Researcher: The target is a LexA repressor DNA-binding domain-containing protein from Clostridium.

Target sequence: MEKPKLVETAHAILNYIDSYTLEYGYSPTIREIGKAIGLKSTAAVYKHIQRLIRDGYLYKNHTCPRTLVVNKNPNDLLRDFLYRNDFRYKVENSKIIIDLK

Starting nanobody, numbered sequentially along the chain: QVQLQESGGGLVQPGGSLRLSCAASGSNIIAYEMGWYRQAPGKQRELVAAINVIGVTTYADSVKGRFTISRDNAKNTVYLQMNSLKPEDTAVYYCTARLWLFYGNYWGQGTQVTVSS

Predicted starting complex, target first:
């Protein structure tokens, strides 16, 4: 079953958390997320975070800060790997077709 | 959803400099990993430079130290500063935008850069 369609703000939040965690080894704070995506209210950022957790895109490992984790399925991880390593690929009829280098 | 328009290409002598710009419209680039690819005649398209949403940059070995990618989210624009240009840098340069994962992967029309005496 496919996840609900995301709004652009939600995509920005997920991308920021994912990229930040990859670079630093821990997640950004709510305040850092708000600054990065242009939301001045930490309450607004928090509401987006709670919605993303409810919808299965995020979870918190612990109750302390910097513990948000982006939940990615294997197909998403594969496509991200192909893109980042400059493989040409296309998606047809539930298959990924990769041109080897 | 996002539309990308490159500018700043042209003819330049070896050792010269050019600054490519990529103006985005339709969406705010804050959500996107932005990049530059190039394709020379008869060659496969290659990554030149990329900059992610937190500002981490990646460069092809052939351009390291000579090219600098930057993003100005307030102007919704990405730049490629190209210094010490060589004839082998001759190619069509494409601006790219990738939204988180595979939700968007967009390309500009390209701008020609020619390095020739």
């Amino acid at each position: 079953m496919e996840k609900p369609k995301l709004v652009e703000t939600a995509h920005a939040i997920l991308n920021y958390i994912d990229s930040y965690t990859l670079e630093y080894g821990y997640s950004p704070t709510i305040r850092e997320i708000g600054k990065a995506i242009g939301l001045k209210s930490t309450a607004a950022v928090y509401k987006h975070i709670q919605r993303l957790i409810r919808d299965g895109y995020l979870y918190k490992n612990h109750t302390c800060p910097r513990t948000l984790v982006v939940n990615k399925n294997p197909n998403d991880l594969l496509r991200d790997f192909l893109y980042r390593n400059d493989f040409r690929y296309k998606v047809e009829n539930s298959k990924i077709i990769i041109d080897l280098k | 959803q996002v539309q990308l328009q490159e500018s700043g290409g042209g003819l330049v002598q070896p050792g010269g400099s050019l600054r490519l710009s990529c103006a985005a419209s339709g969406s705010n680039i804050i959500a996107y990993e932005m990049g530059w690819y190039r394709q020379a005649p008869g060659k496969q398209r290659e990554l030149v430079a990329a900059i992610n949403v937190i500002g981490v940059t990646t460069y092809a070995d052939s351009v390291k130290g000579r090219f600098t990618i930057s993003r100005d989210n307030a102007k919704n624009t990405v730049y490629l500063q190209m210094n010490s240009l060589k004839p082998e840098d001759t190619a069509v340069y494409y601006c790219t935008a990738r939204l988180w994962l595979f939700y968007g992967n967009y390309w500009g029309q390209g701008t020609q850069v020619t390095v020739s005496s």

Modeller: All the structures and binding outcomes here come from computation, not measurement.

Researcher: The first mutant changes tyrosine 32 to leucine and glutamate 33 to serine in CDR1. Tyr32 grazes the target's Glu8 and Asn15, and Glu33 forms a salt bridge with its Arg84. Would this improve predicted binding over the starting design, our reference?

Modeller: No, it's a setback. The mutant has no reliable pose to interpret. Losing the charge pair may matter, but the two mutations can't be separated.

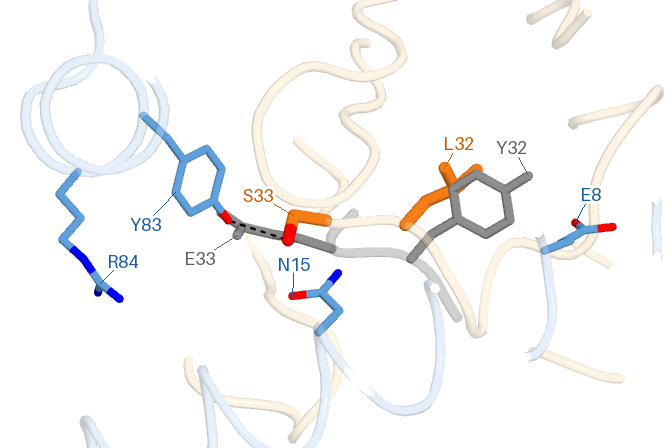
Tyrosine 32 to leucine and glutamate 33 to serine near target Glu8, Asn15 and Arg84, with old side chains gray, new ones orange and target residues blue. Dashes in these pictures mark polar contacts in a single prediction; the discussion ignores those that don't recur across predictions.

Researcher: In CDR3, Leu99 rests against the target's His11. Does leucine 99 to serine lose predicted affinity?

Modeller: No, it gains, and becomes the reference. Ser99 hydrogen-bonds to His11, and the pose shifts, bringing the binder's Ala31 and Tyr32 against that histidine too. A small polar side chain probably lets the loops settle closer.

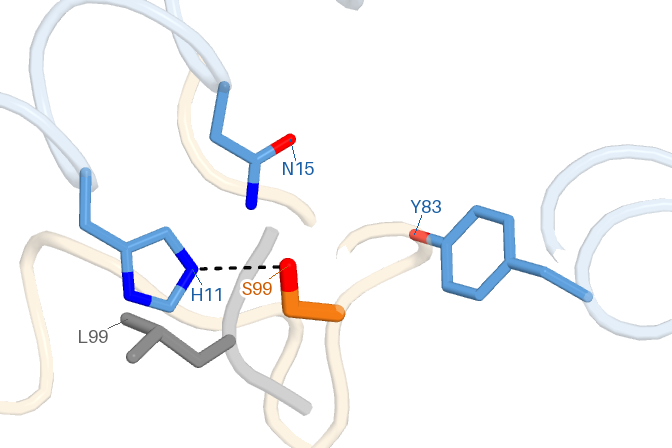
Leucine 99 to serine, with target His11 and Asn15.

Researcher: CDR1's Ala31 touches target His11 and Ala12, and its backbone bonds to Asn15. What is the predicted effect of alanine 31 to glycine?

Modeller: Improvement, so it carries forward. Gly31 hardly contacts the target, but the binder's Asn28 gains a hydrogen bond to target Glu8, and its Ile30 reaches Ala12. Removing the methyl may help these neighbours fit.

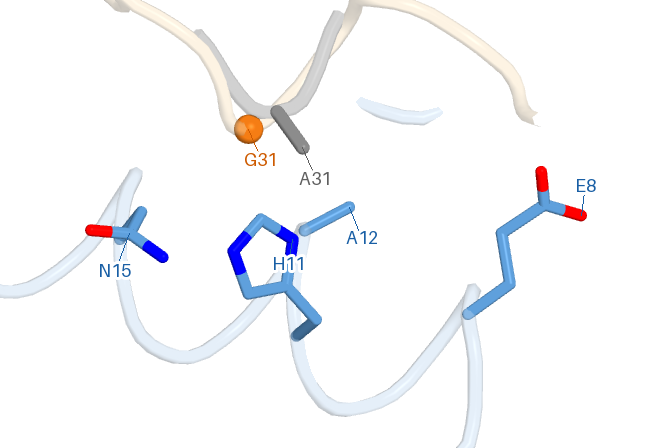
Alanine 31 to glycine, with target Glu8, His11, Ala12 and Asn15.

Researcher: Now arginine 98 to tyrosine with leucine 101 to tryptophan, both in CDR3. Arg98 contacts target Tyr83, bonds to its backbone and pairs with Asp86. Leu101 touches target Leu6, His11 and Leu14 and bonds through its backbone to Arg79. Would this make a better reference?

Modeller: Yes, it's a predicted improvement, and both mutations stay. Tyr98 lies against Tyr83 and hydrogen-bonds to target Asp80. Trp101 keeps the leucine's packing partners and adds target Lys3 and Tyr57. Broader aromatic coverage plausibly helps, though either mutation could be responsible.

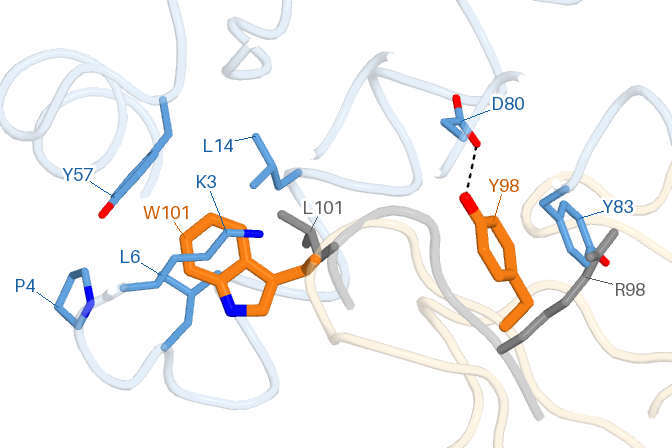
Arginine 98 to tyrosine and leucine 101 to tryptophan, with target Lys3, Leu6, Leu14, Tyr57, Asp80 and Tyr83.

Researcher: CDR2's Ile54 sits on the target helix carrying Tyr16, Ser19, Tyr20 and Glu23. Does isoleucine 54 to glutamate cost affinity?

Modeller: Yes, the predicted loss is large. Glu54 hydrogen-bonds to Tyr16 but loses contact with Glu23. A carboxylate is probably ill suited to an aromatic patch with an acid beside it.

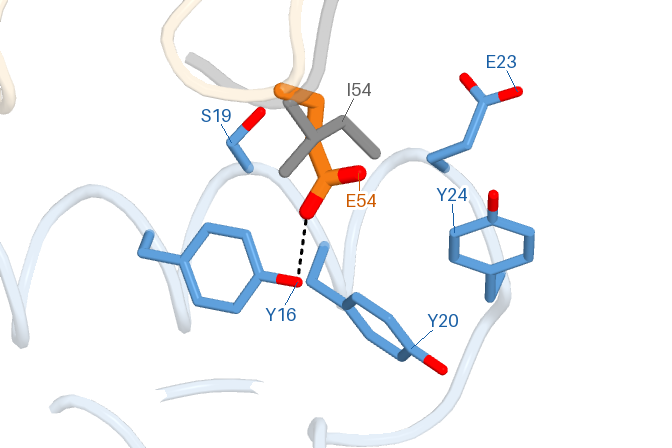
Isoleucine 54 to glutamate, with target Tyr16, Ser19, Tyr20 and Glu23.

Researcher: CDR3's Tyr103 touches target Met1 and Arg79 and bonds to the Met1 backbone. What is the prediction for tyrosine 103 to lysine?

Modeller: Unchanged, so the reference stays. Lys103 gives up those contacts and leans on target Val91, which suggests the tyrosine's contacts are replaceable.

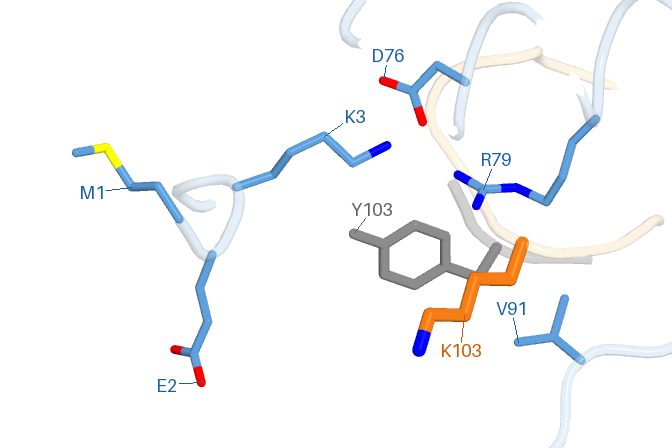
Tyrosine 103 to lysine, with target Met1, Arg79 and Val91.

Researcher: Take tyrosine 103 to tryptophan instead, with asparagine 105 to proline. Asn105, also in CDR3, only brushes target Tyr83. Would switching to this mutant help?

Modeller: Yes, predicted binding improves, and this is the new reference. Trp103 nestles among target Asn75, Leu78, Arg79, Tyr89, Val91 and Ile96, while Pro105 meets Tyr83. The indole seems to fill a largely hydrophobic pocket, and proline may stiffen the loop, but neither can take sole credit.

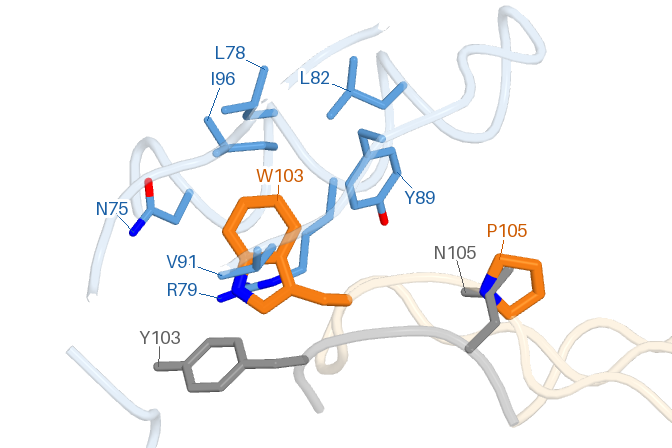
Tyrosine 103 to tryptophan and asparagine 105 to proline, with target Leu78, Arg79, Tyr89, Val91 and Ile96.

Researcher: Next, tryptophan 100 to lysine with tryptophan 101 to leucine. Trp100 covers target Leu14, Asp18, Val70, Lys72 and Asp76, with hydrogen bonds to Asn15, Asp18 and Arg79. Trp101 spans target Lys3, Leu6, His11, Leu14 and Tyr57. Is affinity lost?

Modeller: Yes, predicted affinity falls sharply. Lys100 forms a salt bridge with Asp18 but sits near the like-charged Lys72. Leu101 moves toward Val70, leaving Leu6 and Tyr57. One new charge pair apparently can't replace the two rings together.

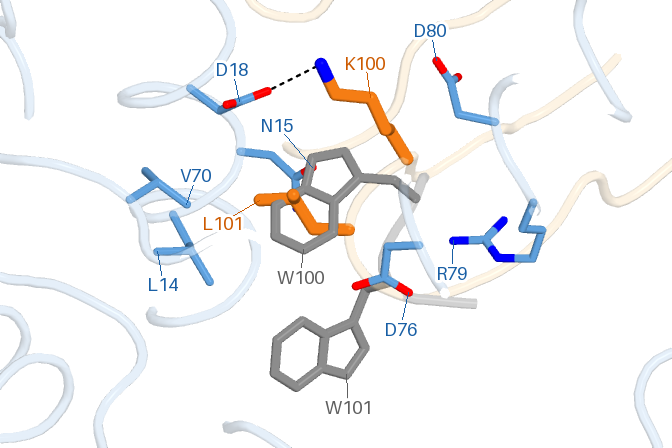
Tryptophan 100 to lysine and tryptophan 101 to leucine, with target Leu14, Asn15, Asp18 and Val70.

Researcher: The binder's Tyr32 and Phe102 both lie against target His11. Sum up the prediction for tyrosine 32 to leucine with phenylalanine 102 to arginine.

Modeller: Decline, and a steep one. Both replacements all but lose touch with His11. That histidine may prefer aromatic neighbours, though each mutation's share is unknown.

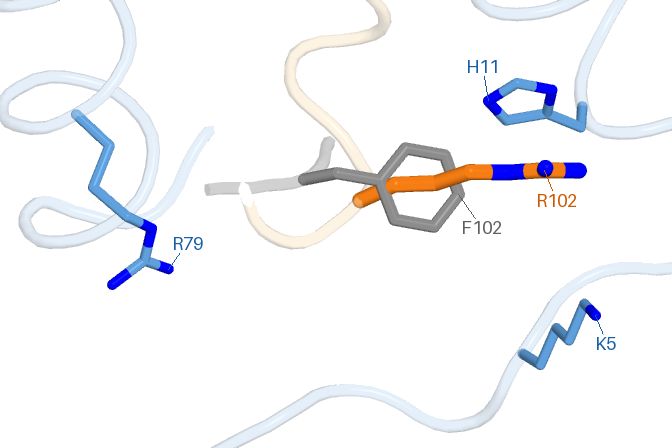
Phenylalanine 102 to arginine, with target Lys5, His11 and Arg79.

Researcher: The binder's Tyr98 now bonds to target Asp80 and the backbones of Arg79 and Asp80, while resting on Tyr83. Would tyrosine 98 to asparagine improve on the reference?

Modeller: No, it's a predicted setback. Asn98 still touches Tyr83, but those hydrogen bonds vanish, as does the bridge from binder Glu33 to target Arg84. Asparagine is probably too short to reach the tyrosine's partners.

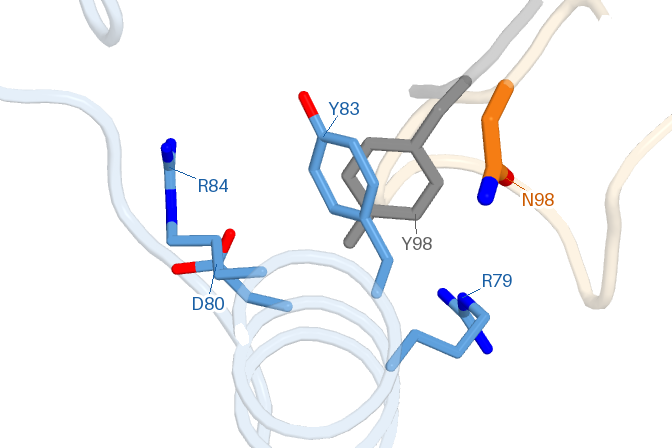
Tyrosine 98 to asparagine, with target Arg79, Asp80, Tyr83 and Arg84.

Researcher: The binder's Ser99 now hydrogen-bonds to target His11 and Asn15. Does serine 99 to asparagine weaken binding?

Modeller: Yes, predicted affinity drops. Asn99 touches Asn15 but makes neither bond, and binder Tyr32 leaves His11. Polarity alone seems insufficient without serine's compact shape.

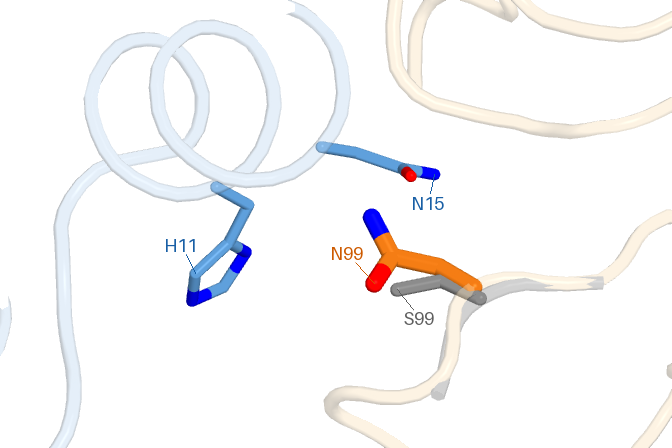
Serine 99 to asparagine, with target His11 and Asn15.

Researcher: Back at Tyr98, with its bonds to target Arg79 and Asp80, how would you describe tyrosine 98 to threonine?

Modeller: A large predicted decline. Thr98 touches and hydrogen-bonds to target Tyr83, but likewise seems too short for Arg79 and Asp80, and the binder's Glu33 again loses its salt bridge. The contacts don't clearly explain why the cost exceeds asparagine's.

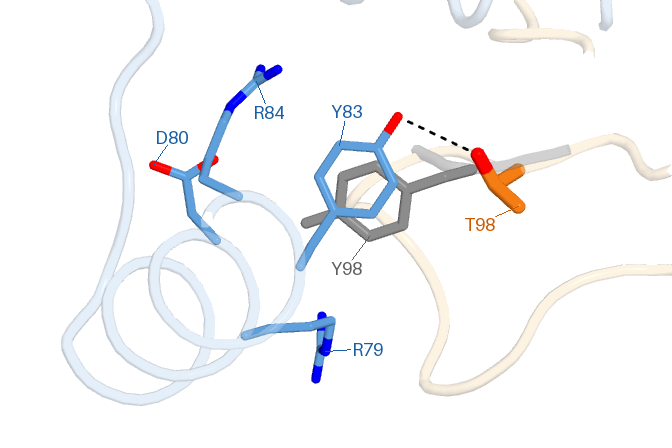
Tyrosine 98 to threonine, with target Arg79, Asp80, Tyr83 and Arg84.

Researcher: Tyrosine 98 to arginine with tryptophan 103 to tyrosine restores two starting residues, at the target's Asp80 site and in the pocket around its Leu78. Would that be a step up?

Modeller: No, it's a major predicted setback. Arg98 keeps only the contact with target Tyr83. Tyr103 stays in the pocket but misses Asn75 and Leu78. Arginine's length apparently doesn't substitute for tyrosine's bonding geometry, and the smaller ring at 103 fills less space, though the costs can't be apportioned.

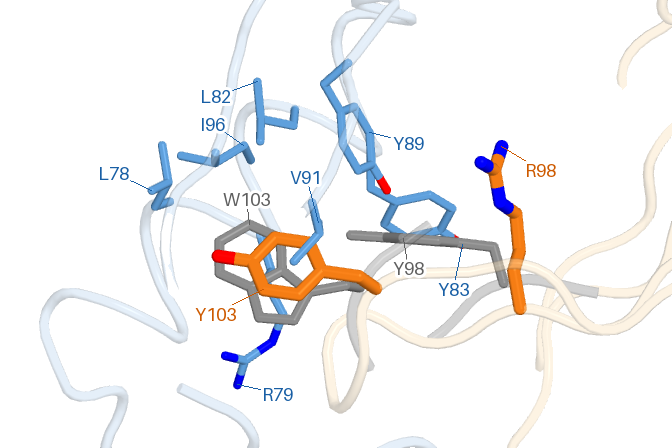
Tyrosine 98 to arginine and tryptophan 103 to tyrosine, with target Leu78, Arg79, Tyr83, Tyr89, Val91 and Ile96.

Researcher: Ile54 still covers target Tyr16, Ser19, Tyr20 and Glu23. Does isoleucine 54 to histidine give up affinity?

Modeller: Yes, affinity is predicted to fall, though less than with glutamate. His54 bonds to Ser19 but loses Tyr20. Both polar replacements trade packing for a hydrogen bond, so this patch seems to favor a hydrophobic side chain.

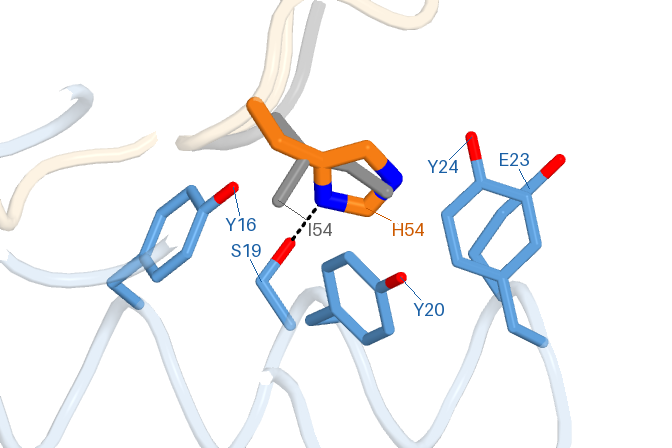
Isoleucine 54 to histidine, with target Tyr16, Ser19, Tyr20 and Glu23.

Researcher: CDR2's Val53 touches target Asn15 and Tyr16. What is the verdict on valine 53 to isoleucine, combined with tyrosine 98 to asparagine at the target's Asp80 site?

Modeller: A severe predicted decline. Ile53 has the same partners as valine, and Asn98 again lacks the tyrosine's hydrogen bonds. Since Asn98 alone costs less, the extra bulk at 53 may add a penalty, but its contacts don't show why.

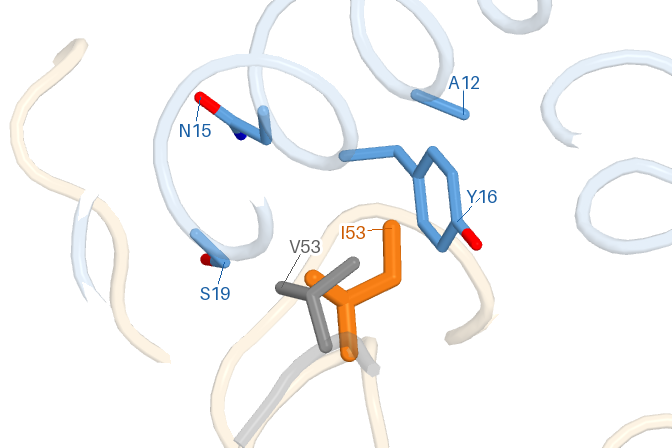
Valine 53 to isoleucine, with target Ala12, Asn15, Tyr16 and Ser19.

Researcher: Would serine 99 to tryptophan, replacing the hydroxyl that bonds to target His11 and Asn15, give a better design?

Modeller: No, predicted binding is weaker. Trp99 lies against target Leu6, His11 and Asn15 without the serine's bonds, and binder Trp101 and Phe102 lose His11. Like leucine and asparagine, it is probably too big for this spot.

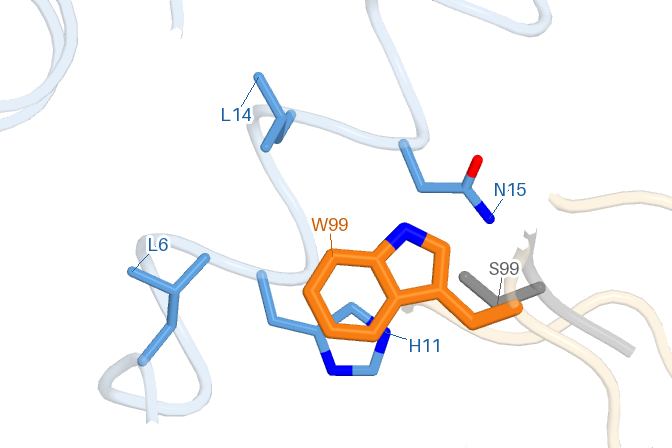
Serine 99 to tryptophan, with target Leu6, His11, Leu14 and Asn15.

Researcher: Which design comes out best overall?

Modeller: The reference carrying Gly31, Tyr98, Ser99, Trp101, Trp103 and Pro105. It is predicted to bind far better than the start, with a confidently modelled interface.

Its sequence: QVQLQESGGGLVQPGGSLRLSCAASGSNIIGYEMGWYRQAPGKQRELVAAINVIGVTTYADSVKGRFTISRDNAKNTVYLQMNSLKPEDTAVYYCTAYSWWFWGPYWGQGTQVTVSS

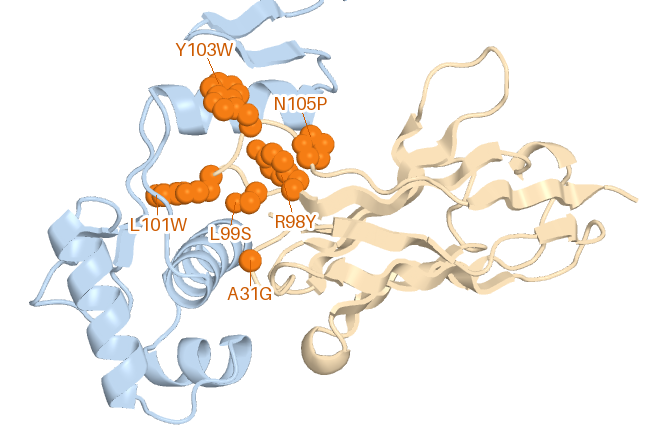
The final complex, with the target pale blue, the binder pale orange and side chains that differ from the start as orange spheres.

Researcher: What does this target want from a binder?

Modeller: The predictions favor an aromatic-rich CDR3: tyrosine at 98 reaching target Arg79 and Asp80, tryptophans at 100 and 101 around target Leu14, and tryptophan at 103 in the pocket lined by target Leu78, Tyr89, Val91 and Ile96, with proline at 105. Support for the tryptophans and proline comes from paired mutations.

Near target His11 and Asn15, they favor small residues, glycine at 31 and serine at 99, alongside the rings of binder Tyr32 and Phe102. In CDR2, they favor valine at 53 and isoleucine at 54 against target Tyr16. The binder's Glu33 also looks worth keeping opposite target Arg84.

They disfavor polar residues at 54, short side chains at 98, bulk at 99 and stripping out the aromatic pairs. A new hydrogen bond or salt bridge often fails to repay the packing it displaces.